# Reshaping a nanobody against an NTF2 family protein

The starting design is a 120-residue nanobody modelled against the strands and neighbouring loops of a nuclear transport factor 2 (NTF2) family protein from Flavobacteriales. All structures and binding outcomes here are computed, and none is measured.

Target: MKPYLTPLKATALALCIALFACNAPTESTLPTSSGFSPEDGPVYFGSEASVQLVKDIDAAWAAEDMEQLASFFADTCVFDWYDGNRYEGPEGFIGRIMADTLDNDWDFQWAYSVDANLDEAGDWVHAGFDVVSSKDSVEVEHAWFQEWYYIEGGKVLYWYNMKGTRPN

Starting nanobody: QVQLQESGGGLVQPGGSLRLSCAASGSIPSLKYMGWYRQAPGKQREQVATISLAGITKYADSVKGRFTISRDNAKNTVYLQMNSLKPEDTAVYYCNASTVVFFLRTTSSWGQGTQVTVSS

Numbering is sequential along each chain, with no antibody scheme applied.

All three binding loops make contact. CDR1 reaches target V78, E120, Y150 and Y158, while CDR2 meets target T76, D119, E152 and L157. CDR3 lays hydrophobic side chains across an aromatic patch formed by target W124, W148, Y150, Y158 and Y160. Each round begins from the best design so far, and only improvements carry forward.

## Round 1: K58R

Introducing K58R is predicted to lower binding sharply. In CDR2, K58 hydrogen-bonds to the backbone of target D119; with arginine, the nanobody has no reliable placement. The charge is conserved, so the shape of the side chain's tip may matter.

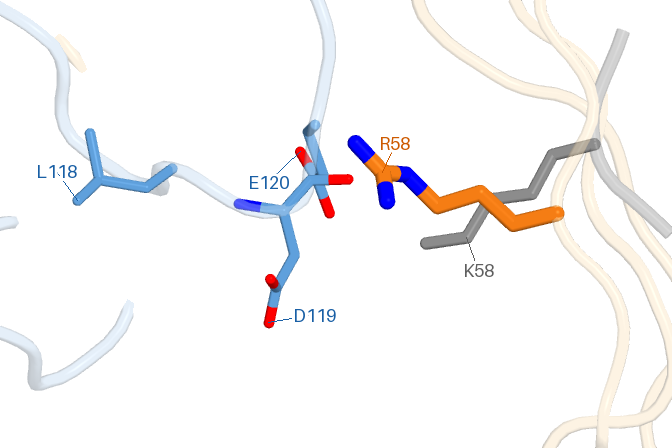
K58R, with the old side chain in gray, the new in orange, and target L118, D119 and E120 in blue. Only one of the repeated predictions is pictured each time, with dashes for its possible hydrogen bonds; a bond that most other predictions lack is treated as absent in the text.

## Round 2: S30V+I56H+L104I

Per the model, binding after S30V+I56H+L104I moves steeply downward. Originally, binder S30 rests on target Y158, I56 grazes target A121 and E152, and L104 lies against target P38, V43 and W124. The variant's position is uncertain, and no single substitution can be blamed.

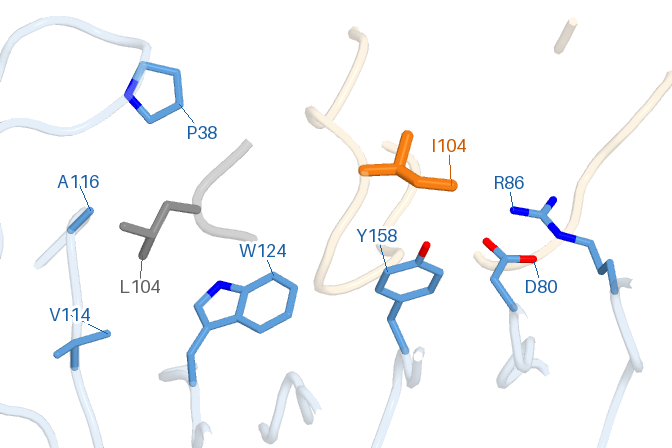
L104I overlaid on the earlier pose, with target P38, V114, A116 and W124.

## Round 3: F103G

The sequence containing F103G is expected to bind more loosely. In CDR3, F103 contacts target V114, W124, W148 and Y160, and its backbone hydrogen-bonds to that tyrosine. Glycine removes the side chain and frees the backbone, which may explain why no dependable pose emerges.

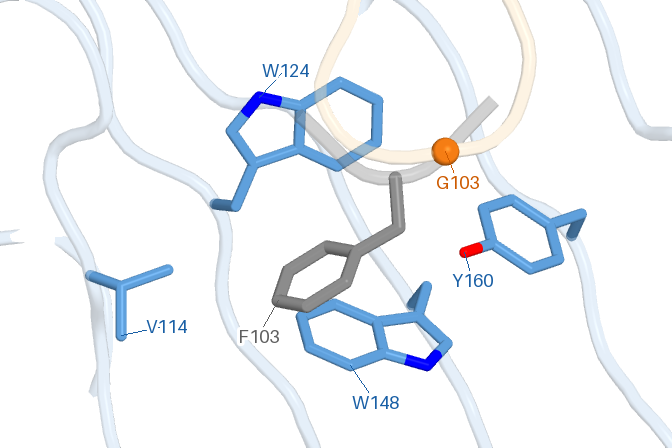
F103G beside target V114, W124, W148 and Y160.

## Round 4: Y33L+L53R+F103L

With Y33L+L53R+F103L, predicted binding appears greatly diminished. The set removes the CDR1 hydroxyl that bonds to target E120, puts a charge where L53 meets target T76 and L157, and shrinks binder F103. Any of these could contribute, and the complex is too uncertain to say more.

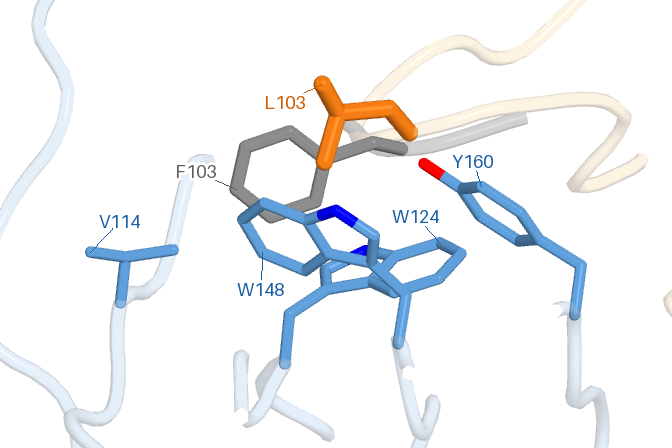
F103L beside target V114, W124, W148 and Y160.

## Round 5: F103P

The binder is altered by F103P, and its modelled grip stays about the same. Proline leaves the aromatic patch for target P38, while binder F102 picks up target W124. CDR1 gains hydrogen bonds to target T76 and Y150, and CDR2 loses one to target E152. Gains and losses may cancel, and the starting design stays.

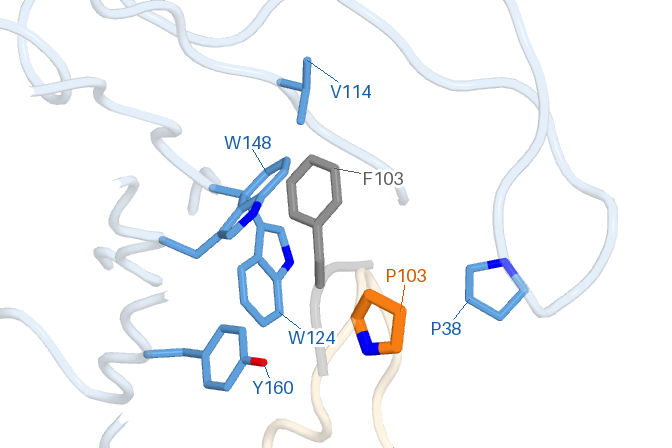
F103P with target P38, V114, W124, W148 and Y160.

## Round 6: L104F

Swapped into the starting design, L104F impairs predicted binding. Leucine sits against target P38, V43 and W124, whereas the phenylalanine variant finds no convincing pose. The loop, with its present sequence, may struggle to seat a ring here.

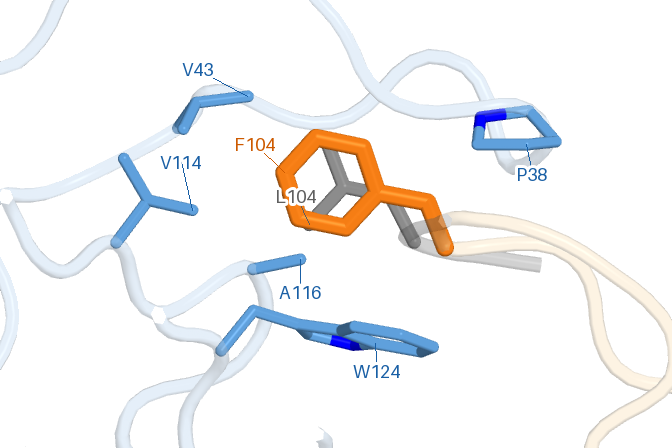
L104F with target P38, V43, V114, A116 and W124.

## Round 7: Y33F+I56Y+V100M+V101R

Introducing Y33F+I56Y+V100M+V101R lowers computed binding substantially. Binder Y33 loses the hydroxyl that bonds to target E120, and a longer side chain replaces V100 against target W124, Y150 and Y158. Binder I56 and V101 have only glancing contacts beforehand. With no trustworthy pose, the cause stays unresolved.

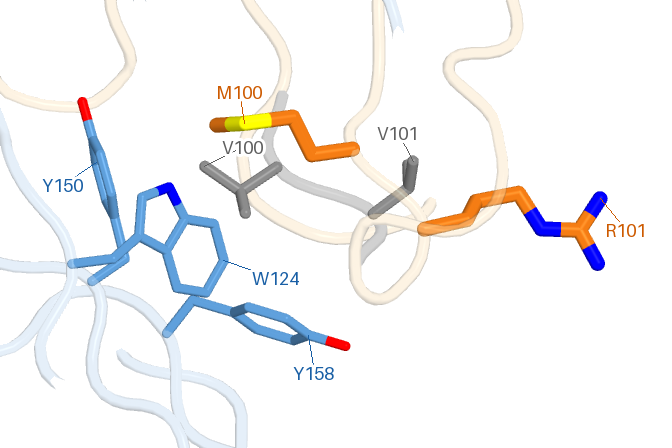
V100M+V101R near target W124, Y150 and Y158.

## Round 8: L104Y

Per the model, binding after L104Y falls steeply. Leucine's contacts with target P38, V43 and W124 again give way to an uncertain placement. Beyond the ring's bulk, burying a hydroxyl among nonpolar groups may add a cost. The starting design remains the best so far.

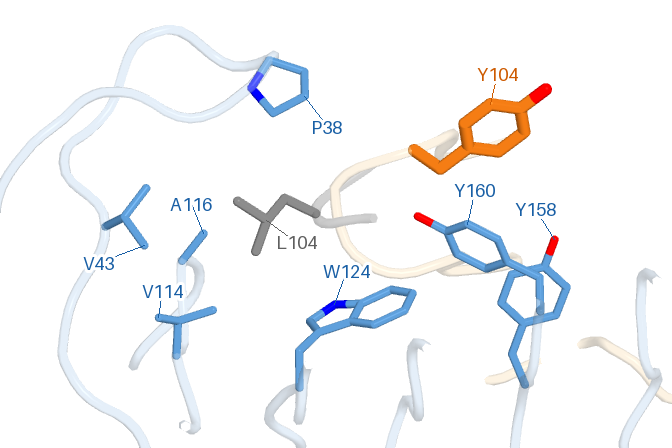
L104Y overlaid on the earlier pose, with target P38, V43, V114, A116 and W124.

## Round 9: L53F

The sequence containing L53F is predicted to bind more tightly and carries forward. Leucine touches target T76 and L157; phenylalanine spans target A74, E152, K155 and L157, with a backbone hydrogen bond to E152. The broader ring probably covers this surface better, including the hydrocarbon stems of the charged residues. Binder S30 also gains hydrogen bonds to the target backbone at T76 and L157.

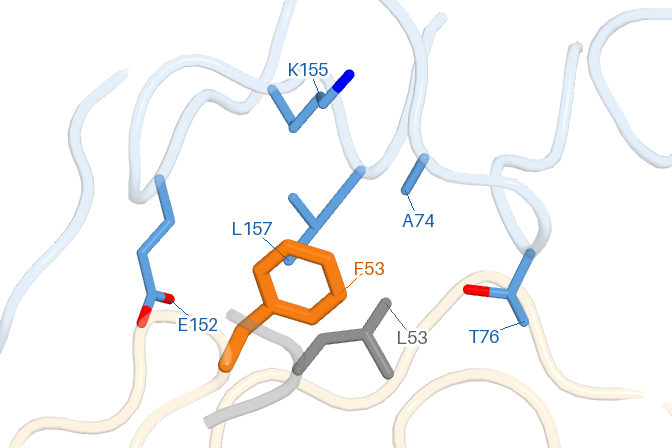
L53F among target A74, T76, E152, K155 and L157.

## Round 10: V100P+F102Y+L104P+R105T

With V100P+F102Y+L104P+R105T, modelled binding appears much weaker, and the set is dropped. Binder positions 100 and 105 keep their partners and Y102 meets target Y160, but position 104 trades target V43 and W124 for S37. That retreat, or backbone strain from the prolines, could be responsible, though neither is isolated.

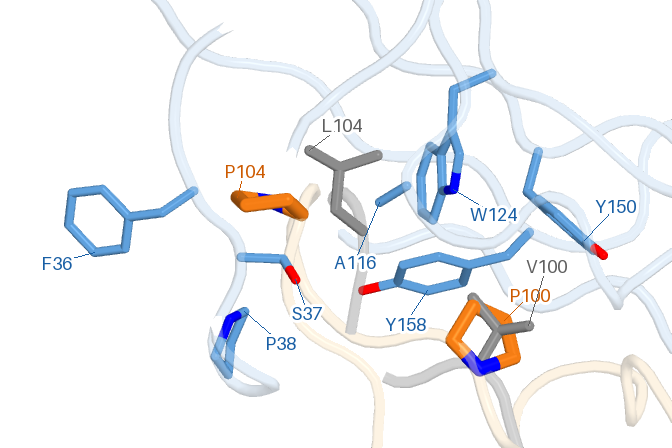
V100P+L104P with target S37, W124, Y150 and Y158.

## Round 11: Y33R

The binder takes on Y33R, and its predicted grip tightens. In the best design so far, Y33 no longer holds a steady contact, whereas arginine forms a salt bridge with target E120. A long, positive side chain seems to suit this acidic loop, and it is kept.

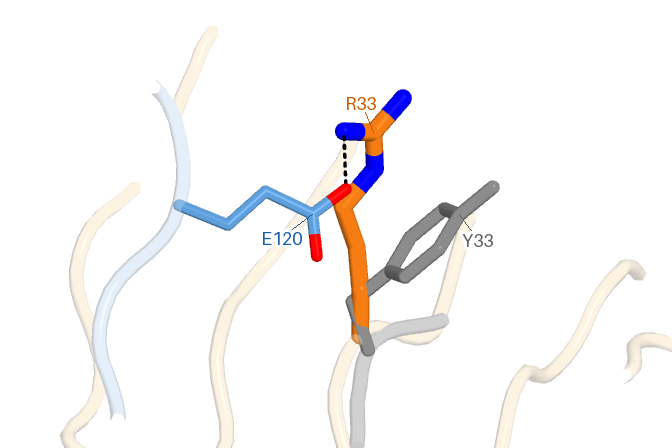
Y33R beside target E120.

## Round 12: P29F+F103P+T106S

Swapped into the best design so far, P29F+F103P+T106S boosts computed binding, and all three carry forward. In CDR1, F29 extends proline's contact with target V78 to T76 and E88. Binder P103 now lies against target W148, Y158 and Y160, without phenylalanine's backbone hydrogen bond. Binder S106 hydrogen-bonds to target E39 through both backbone and side chain, where threonine has no lasting partner.

The gain comes despite binder K32 losing its salt bridge to target E120. F103P alone is neutral in round 5, so its companions or the changed background probably matter.

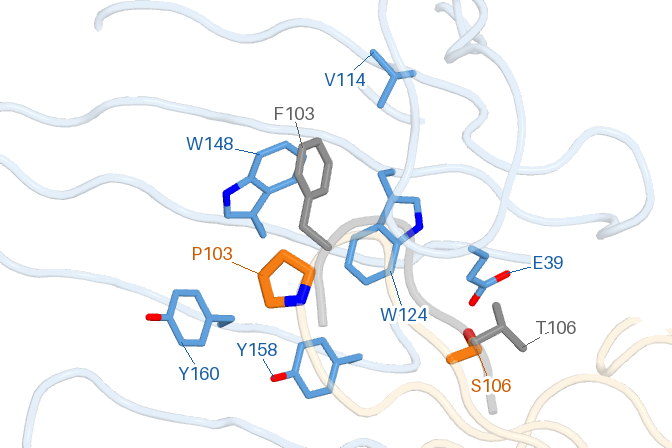
F103P+T106S with target E39, W124, W148, Y158 and Y160.

## Round 13: L31I+S98K+V100I+L104F

Introducing L31I+S98K+V100I+L104F is expected to raise binding, and the set is retained. Binder I31 and K98 only brush the target, and I100 keeps valine's partners. F104 adds target V114 and A116 to leucine's current partners, W124 and W148, while binder K32 regains its salt bridge.

L104F alone is unfavorable in round 6. The neighbouring P103 may now help seat the ring, but credit cannot be divided among the four substitutions.

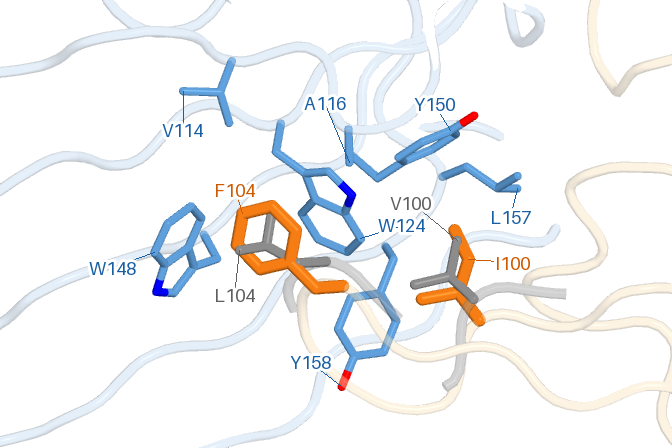
V100I+L104F with target V114, A116, W124, W148, Y150 and Y158.

## Round 14: I100F

Per the model, binding after I100F moves downward, so isoleucine stays. The ring keeps target W124, Y150 and Y158 and adds L157, but binder F53 loses its packing against target E152. Extra bulk here may disturb the fit of CDR2.

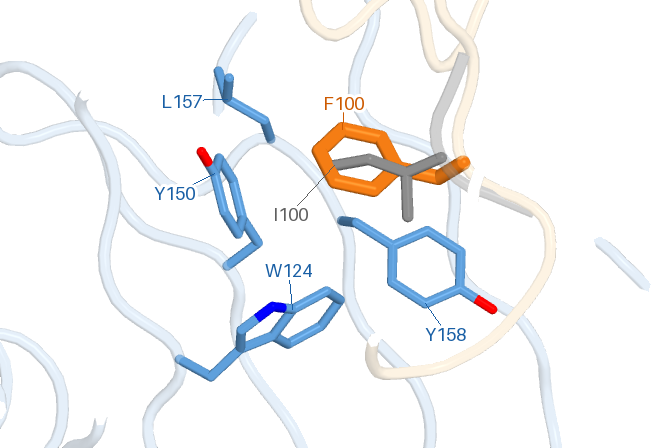
I100F against target W124, Y150, L157 and Y158.

## Round 15: F104K

The sequence containing F104K is predicted to bind far more loosely and is set aside. Lysine still reaches target W124 and W148 but loses V114 and A116, and binder V101 loses its backbone hydrogen bond to target Y158. A charge in this hydrophobic site probably costs more than a new salt bridge from binder K98 to target E120 returns.

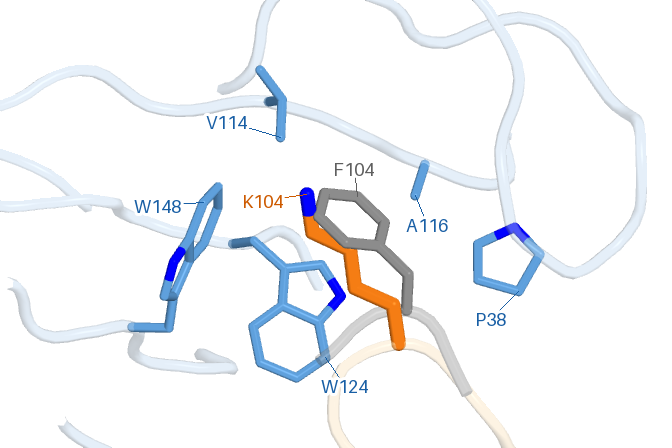
F104K with target P38, V114, A116, W124 and W148.

## Round 16: F102I

With F102I, computed binding appears essentially unaffected. Phenylalanine rests on target Y160, whereas isoleucine only skims target W124 and Y158. Binder F104 gains contact with target P38, perhaps compensating. F102 stays.

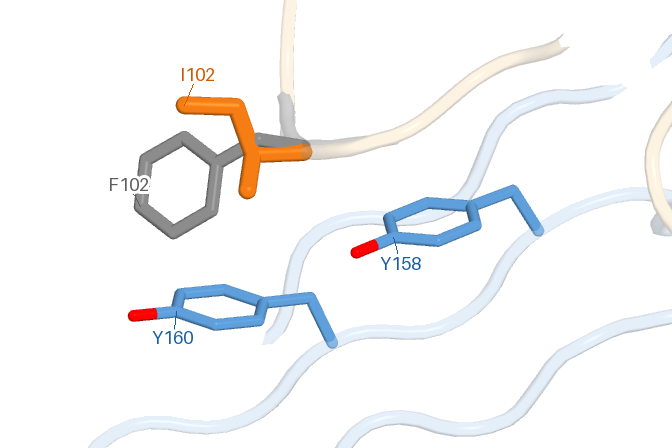
F102I near target Y158 and Y160.

## The resulting design

The best design overall comes from round 13 and is predicted to bind far better than the start. It carries P29F+L31I+Y33R+L53F+S98K+V100I+F103P+L104F+T106S.

Final nanobody: QVQLQESGGGLVQPGGSLRLSCAASGSIFSIKRMGWYRQAPGKQREQVATISFAGITKYADSVKGRFTISRDNAKNTVYLQMNSLKPEDTAVYYCNAKTIVFPFRSTSSWGQGTQVTVSS

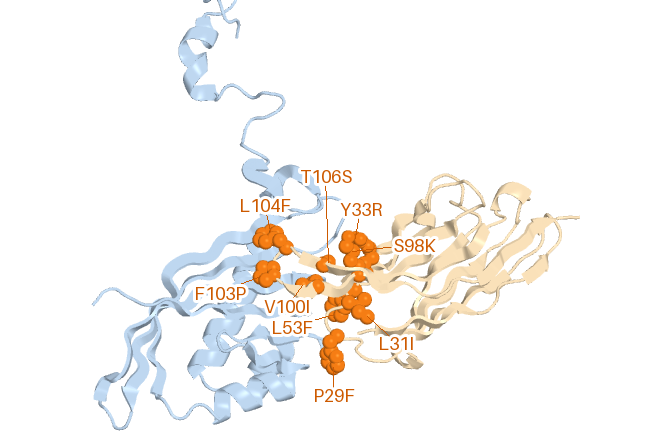
The final complex, with the target pale blue, the binder pale orange and the substituted side chains as orange spheres.

## What this target wants from a binder

The predictions favor a hydrophobic CDR3 fitted to the target's aromatic patch: a medium aliphatic side chain at 100, proline or phenylalanine at 103, and a nonpolar residue at 104. Phenylalanine at 104 is favored only as part of a set, in a loop that has P103. Position 102 accepts isoleucine as well as phenylalanine.

Around that core, the clearest predicted gains are an aromatic ring at binder 53, beside target L157, and arginine at binder 33, which joins K32 in pairing with target E120. Binder F29 against target V78 and binder S106 bonding to target E39 also fit, though neither is tested alone.

The predictions argue against arginine at binder 58, phenylalanine at 100, glycine at 103 and lysine at 104, and against either ring tried at 104 in the original loop. Because a substitution's effect can depend on its neighbours, one that fares poorly may deserve another look once the loop around it changes.